The starting design is a nanobody (VHH) that sits against a bacterial peptidase A2 domain-containing protein, with CDR2 running along a target strand and CDR3 resting on a nearby helix.

Target: MLESRKFPFIERSNTSGVSSNMPYLPLTLTHKNRSIEVMALLDTGASVNVLPYEIGLQLGAIWEQQKVPIQLAGNLAHFHARGLILSATIAEFSPVLLAFAWTESREAPVILGHMNFFAEFDVCFYRADLAFEVHPRRK

Starting nanobody: QLQLVESGGGLVQAGGSMRLSCAASGFTEDSVLGWHRQAPGKQRELVAKIGHYFWLWDDSVKGRFTISRDNTKNTVYLQMNSLKVEDTAVYYCAAGLGTYSEELDYWGQGTQVTVSS

Here is the predicted structure of the unmutated complex.
Amino acid sequence: MLESRKFPFIERSNTSGVSSNMPYLPLTLTHKNRSIEVMALLDTGASVNVLPYEIGLQLGAIWEQQKVPIQLAGNLAHFHARGLILSATIAEFSPVLLAFAWTESREAPVILGHMNFFAEFDVCFYRADLAFEVHPRRK
Amino acid sequence: QLQLVESGGGLVQAGGSMRLSCAASGFTEDSVLGWHRQAPGKQRELVAKIGHYFWLWDDSVKGRFTISRDNTKNTVYLQMNSLKVEDTAVYYCAAGLGTYSEELDYWGQGTQVTVSS
């Protein structure tokens, strides 16, 4: 029995009128009693999931209580990051636990990477159709 | 010039619907826009926020209220369905300049919503 959902690439424009179509996935992140819906960038070049500082604060996470340091690469390498486990729900799929590098960067996007989003879900990109499909790996 | 102007408030019967609008002049699509409310004798509380890449609402309105924005009109909306008497409050539009702003520093003057039984 195949369980999958198709999503469109999302066109985003800035104030200069420059736009791009990127694979932003809507998902609900939950920490204890708080939930937030985010548009998260699917990024096969990312080693880990990334969560911007202020999204973690809005979920009620407490920076000082997260003890696992994570070193990020690139322009995030100069920010501290700590591990944060969140429940994530996509469409009608069962919730899964995702491990995020919660960064002190206020500008980082929400990124879904290999550890551990792509370990939990298969994704097919149909870039010419501006669409992608998401398949949970396990029931 | 950064300005937030609410409209659409008024009187509505319990179980009804209402849509609030906020003209958010001078803010960009990367700004966070939101709604807070203040009932008589109570502290102002978050209702909902919408950013370029996220949206958030308080549990008390989840499933009943929907926040949306129209960047071509620089306007944020709050669609309120299944209204209850306890939703009676002054509703404020608010904004923050950061892409993921947790604190909203810019505020409108508010619009009254009254829900009668």

Numbering is sequential along each chain, not by an antibody scheme. The binder's Tyr53 and Trp55 pair backbone to backbone with target Met39 and Glu37, while its Lys49, Phe54, Leu56, Tyr100 and Glu102 converge on Gln58 in the target helix. Every structure and effect on binding here comes from a computational model's assessment of the interface, not from measurement.

## Round 1: Y100W and S101H

In CDR3, Tyr100 lies against target Pro52 and Ile55 and hydrogen-bonds through its backbone to Gln58. Ser101 only grazes target Glu54 and Gln58.

The pair comes out behind in the prediction. The model cannot place the variant reliably, so neither substitution can be singled out.

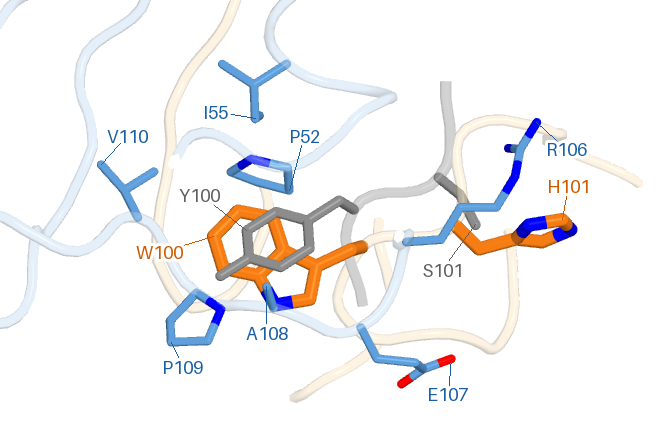
Y100W and S101H near target Pro52, Ile55 and Arg106 to Val110, with old side chains gray, new ones orange and target residues blue. These views use one predicted model apiece and draw its polar contacts as dashes; some don't hold up in repeat predictions, and the text doesn't count them.

## Round 2: L56I and E102K

Leu56 in CDR2 touches target Ile36 and Gln58. Glu102 in CDR3 rests on target Glu54, Leu57 and Gln58, with a backbone hydrogen bond to Glu54.

Together, the substitutions are predicted to destabilize the complex. No dependable pose emerges to show whether the altered branching or the reversed charge matters more.

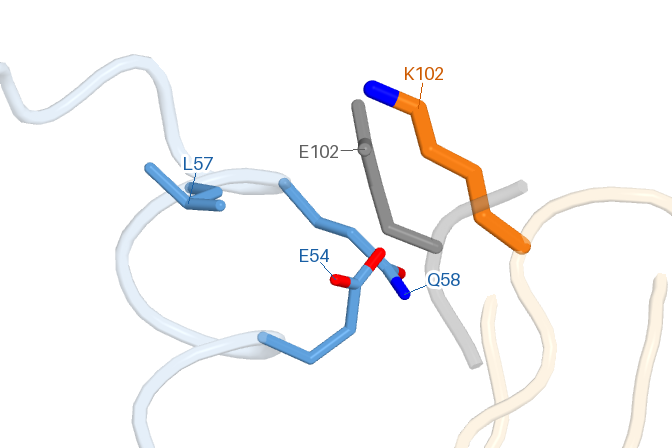
E102K beside target Glu54, Leu57 and Gln58.

## Round 3: E102I

The same helix-facing glutamate now becomes a branched hydrophobic residue, with nothing else changed.

This is predicted to be damaging, and the starting sequence remains the working design. Isoleucine's contacts are too uncertain to explain why.

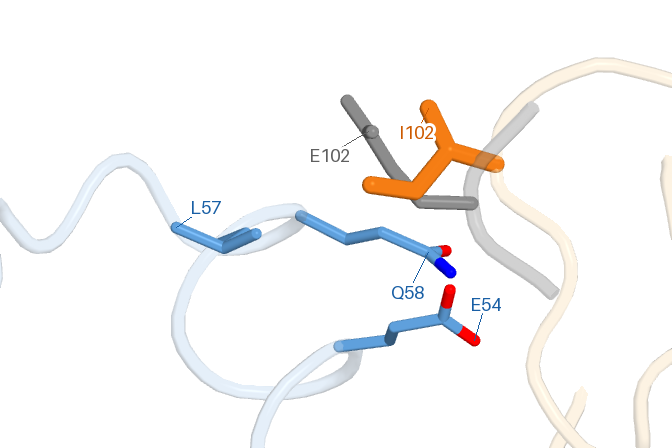
E102I with target Glu54, Leu57 and Gln58.

## Round 4: F54W and L56K

Phe54 in CDR2 nestles among target Ile36, Val38, Ile55 and Gln58, and Leu56 shares the Ile36 and Gln58 contacts.

The prediction puts this variant behind, without a clear binding geometry. A larger ring may crowd this mostly hydrophobic patch, or a charge may be unwelcome beside it.

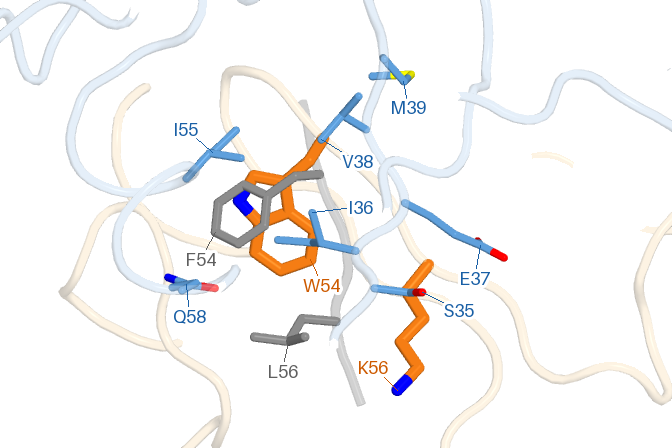
F54W and L56K against target Ser35 to Met39, Ile55 and Gln58.

## Round 5: H52R and W57Y

In CDR2, His52 leans on target Arg12 and hydrogen-bonds to it through the binder backbone. Trp57 hardly reaches target Glu37.

The pair is predicted to stabilize the complex, and both substitutions enter the working design. Arg52 keeps the backbone bond and adds a hydrogen bond to the backbone of target Ser13, while Tyr57 makes no lasting contact. Elsewhere, binder Tyr100 gains a bond to the backbone of target Ala108, Phe54 loses touch with target Gln58, and Glu102 with target Leu57. The new bonds may outweigh the repulsion between Arg52 and target Arg12, though neither substitution is tested alone.

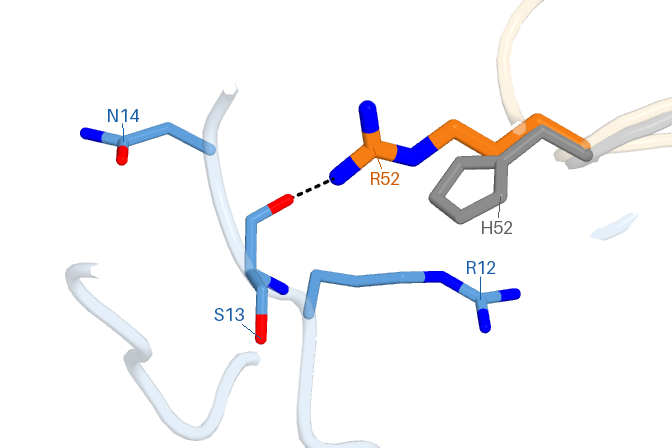
H52R near target Arg12, Ser13 and Asn14.

## Round 6: F54L

The binder's Phe54 now bridges Ile36 and Val38 on the target strand and Ile55 on the helix.

Leucine comes out far behind in the prediction, and the nanobody's placement becomes uncertain. Hydrophobicity alone seems insufficient, perhaps because spanning strand and helix takes the ring's size and shape.

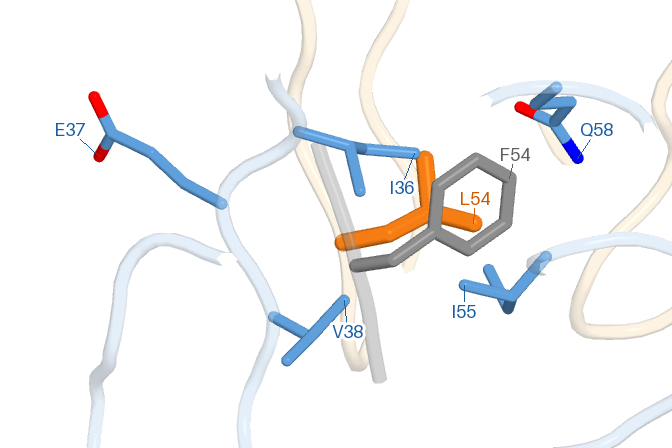
F54L among target Ile36, Val38 and Ile55.

## Round 7: F54L and W55K

The same substitution is joined by one at Trp55, which covers target Glu37 and Met39 and pairs with the Glu37 backbone.

The combination is predicted to be damaging relative to the working design. Leu54 only skims target Ile36, Glu37 and Ile55, and Lys55 keeps the backbone pairing but loses the packing. Binder Tyr53 gains packing against target Met39, while the bonds to target Ser13 and Ala108 disappear. Thinner coverage of the strand is a likely cause, although the contacts do not explain why F54L alone fares worse.

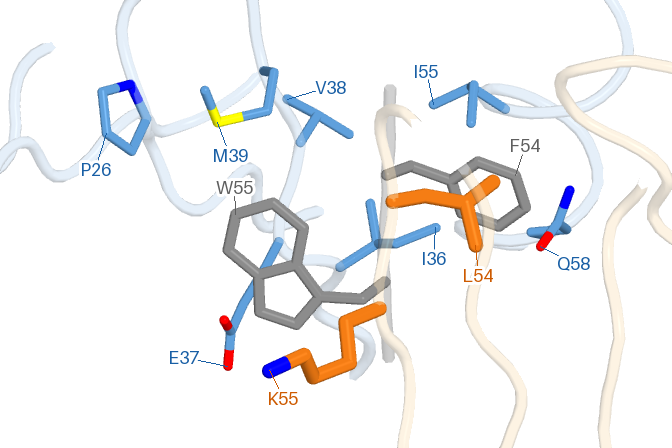
F54L and W55K along target Ile36 to Met39 and Ile55.

## Round 8: W55F

This substitution puts a smaller aromatic where the binder's Trp55 lies across target Glu37 and Met39.

It is predicted to destabilize the complex severely. With no trustworthy pose to inspect, a reasonable guess is that phenylalanine cannot reproduce the indole's broad contact.

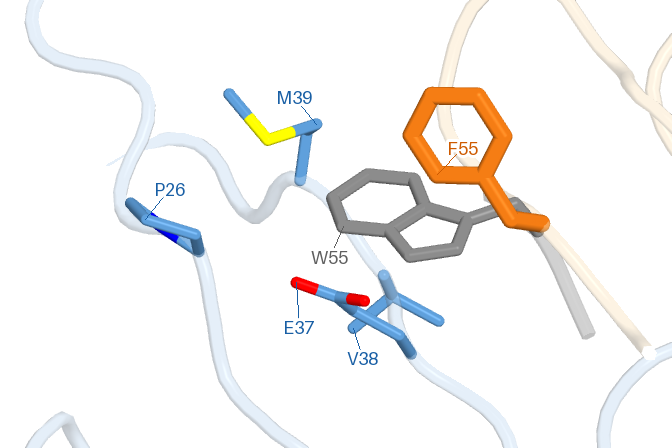
W55F near target Pro26, Glu37 and Met39.

## Round 9: Y53M and Y100E

Tyr53 in CDR2 touches target Tyr24 and pairs with the Met39 backbone. Binder Tyr100 now contacts target Pro52, Ile55 and Glu107, besides bonding to Gln58 and Ala108.

The variant falls far behind in the prediction and finds no settled position. A carboxylate near target Ile55 and Glu107 could be costly, but this round cannot separate the substitutions.

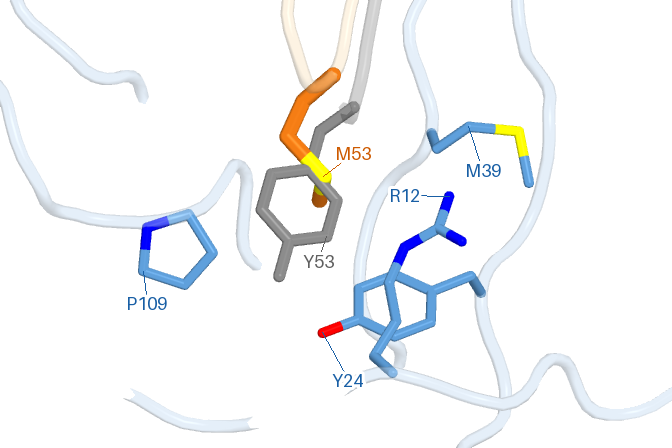
Y53M with target Arg12, Tyr24, Met39 and Pro109.

## Round 10: Y100K

Binder Tyr100, between the target helix and the loop carrying Glu107 and Ala108, now changes alone.

Lysine is predicted to be highly damaging. Its contacts cannot be assigned with confidence, but a positive charge near target Glu107 apparently cannot replace the ring's packing and the bond to Ala108.

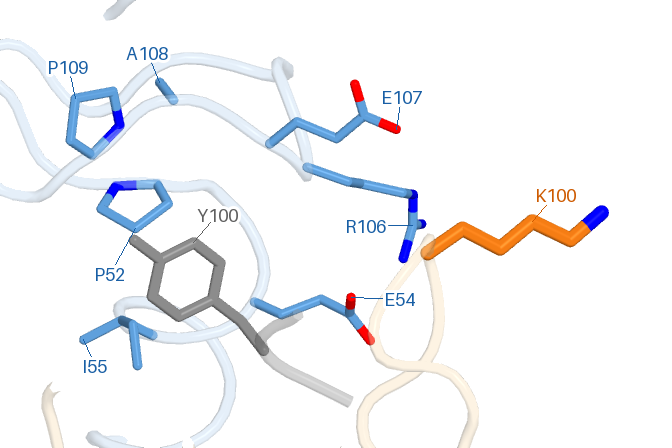
Y100K laid onto the earlier design's pose, near target Pro52, Ile55, Glu107 and Ala108.

## Round 11: K49S

Lys49 in CDR2 hydrogen-bonds to target Gln58.

Serine leaves the design far behind in the prediction. The resulting pose is unreliable, though so short a side chain probably cannot reach that glutamine.

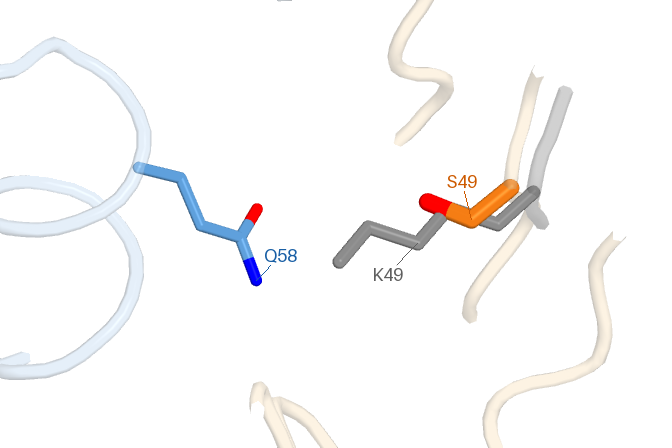
K49S opposite target Gln58.

## Round 12: F54N

A small amide replaces the binder ring that contacts target Ile36, Val38 and Ile55.

A large destabilization is predicted, with no well-defined arrangement of the chains. Burying a polar group against these hydrocarbon side chains would presumably strip its water without offering hydrogen bonds in return.

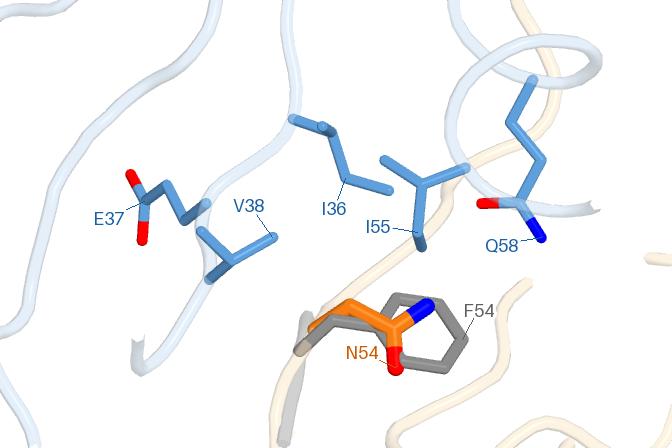
F54N facing target Ile36, Val38 and Ile55.

## Round 13: E102V

In the working design, Glu102 touches target Gln58 and bonds through its backbone to target Glu54.

Valine is predicted to be advantageous and is carried forward. The backbone bond goes, but Val102 fits against target Glu54, Leu57 and Gln58, and binder Leu56 picks up contact with Gln58 again. A compact nonpolar group may suit this helix face. Removing negative charge near Glu54 is unlikely to be the whole story, since isoleucine comes out behind in round 3. Its extra carbon, or the different sequence background, could account for that.

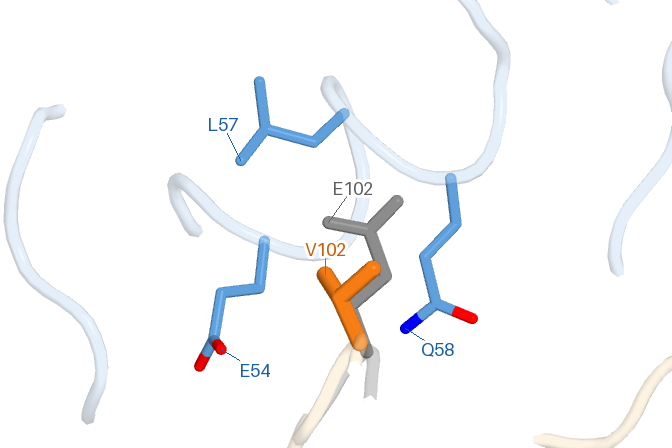
E102V against target Glu54, Leu57 and Gln58.

## Round 14: Y53M

Binder Tyr53 currently rests on target Arg12 and Tyr24 while pairing with the Met39 backbone.

On its own, methionine comes out ahead in the prediction and joins the working design. It keeps those interactions and also packs against target Met39, perhaps because a flexible chain follows the surface more closely. This points to Y100E as the likely problem in round 9, although that variant also lacks Val102.

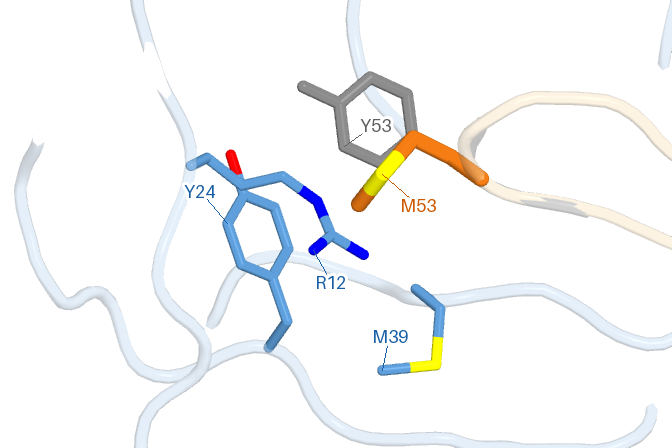
Y53M among target Arg12, Tyr24 and Met39.

## Round 15: L56Q

The binder's Leu56 sits against target Ile36 and Gln58.

Glutamine is predicted to destabilize the complex strongly and is not kept. It still touches Ile36 and adds a hydrogen bond to the backbone of target Ser35, but loses the Gln58 contact. The new bond probably fails to repay the lost packing and the cost of desolvating an amide.

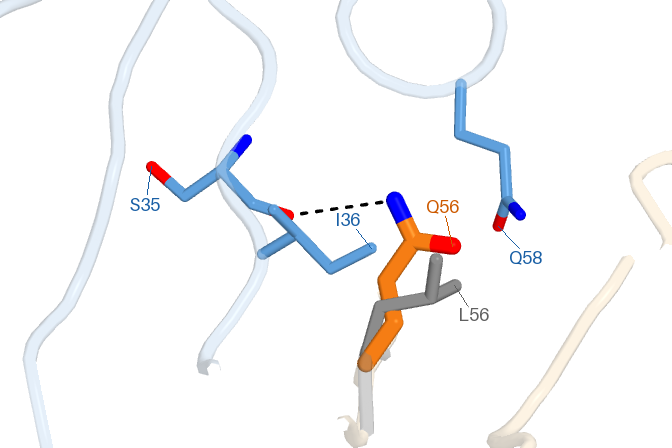
L56Q beside target Ser35, Ile36 and Gln58.

## The final design and what the target wants

The best design carries H52R, Y53M, W57Y and E102V. It comes out far ahead of the start in the prediction, with moderate confidence in its modelled interface.

Final nanobody: QLQLVESGGGLVQAGGSMRLSCAASGFTEDSVLGWHRQAPGKQRELVAKIGRMFWLYDDSVKGRFTISRDNTKNTVYLQMNSLKVEDTAVYYCAAGLGTYSVELDYWGQGTQVTVSS

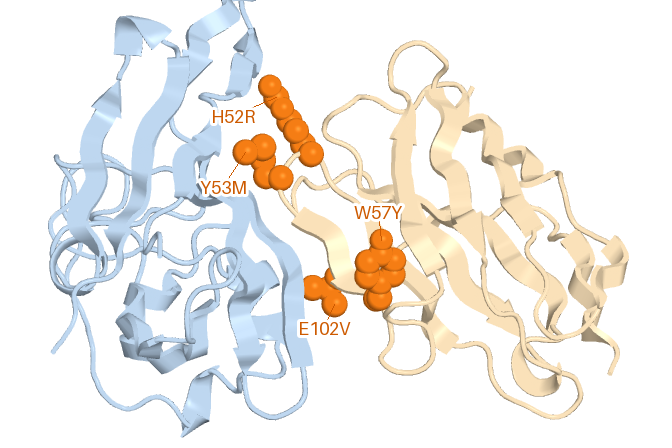
The whole final complex, with the target pale blue, the binder pale orange and side chains that differ from the start as orange spheres.

The predictions favor a CDR2 that pairs with the target strand and covers it with well-fitted nonpolar side chains: methionine at 53, phenylalanine at 54, tryptophan at 55 and leucine at 56. They also favor a long hydrogen-bond donor at binder position 49, reaching target Gln58. Arginine at 52 reaches the backbone of target Ser13, but is supported only together with W57Y.

In CDR3, the preference is for tyrosine at 100, linking the target's helix and loop, and a compact valine at 102. The predictions argue against shrinking the binder's aromatics at 54 and 55, putting polar groups at 54 or 56, placing either charge at 100, or shortening Lys49.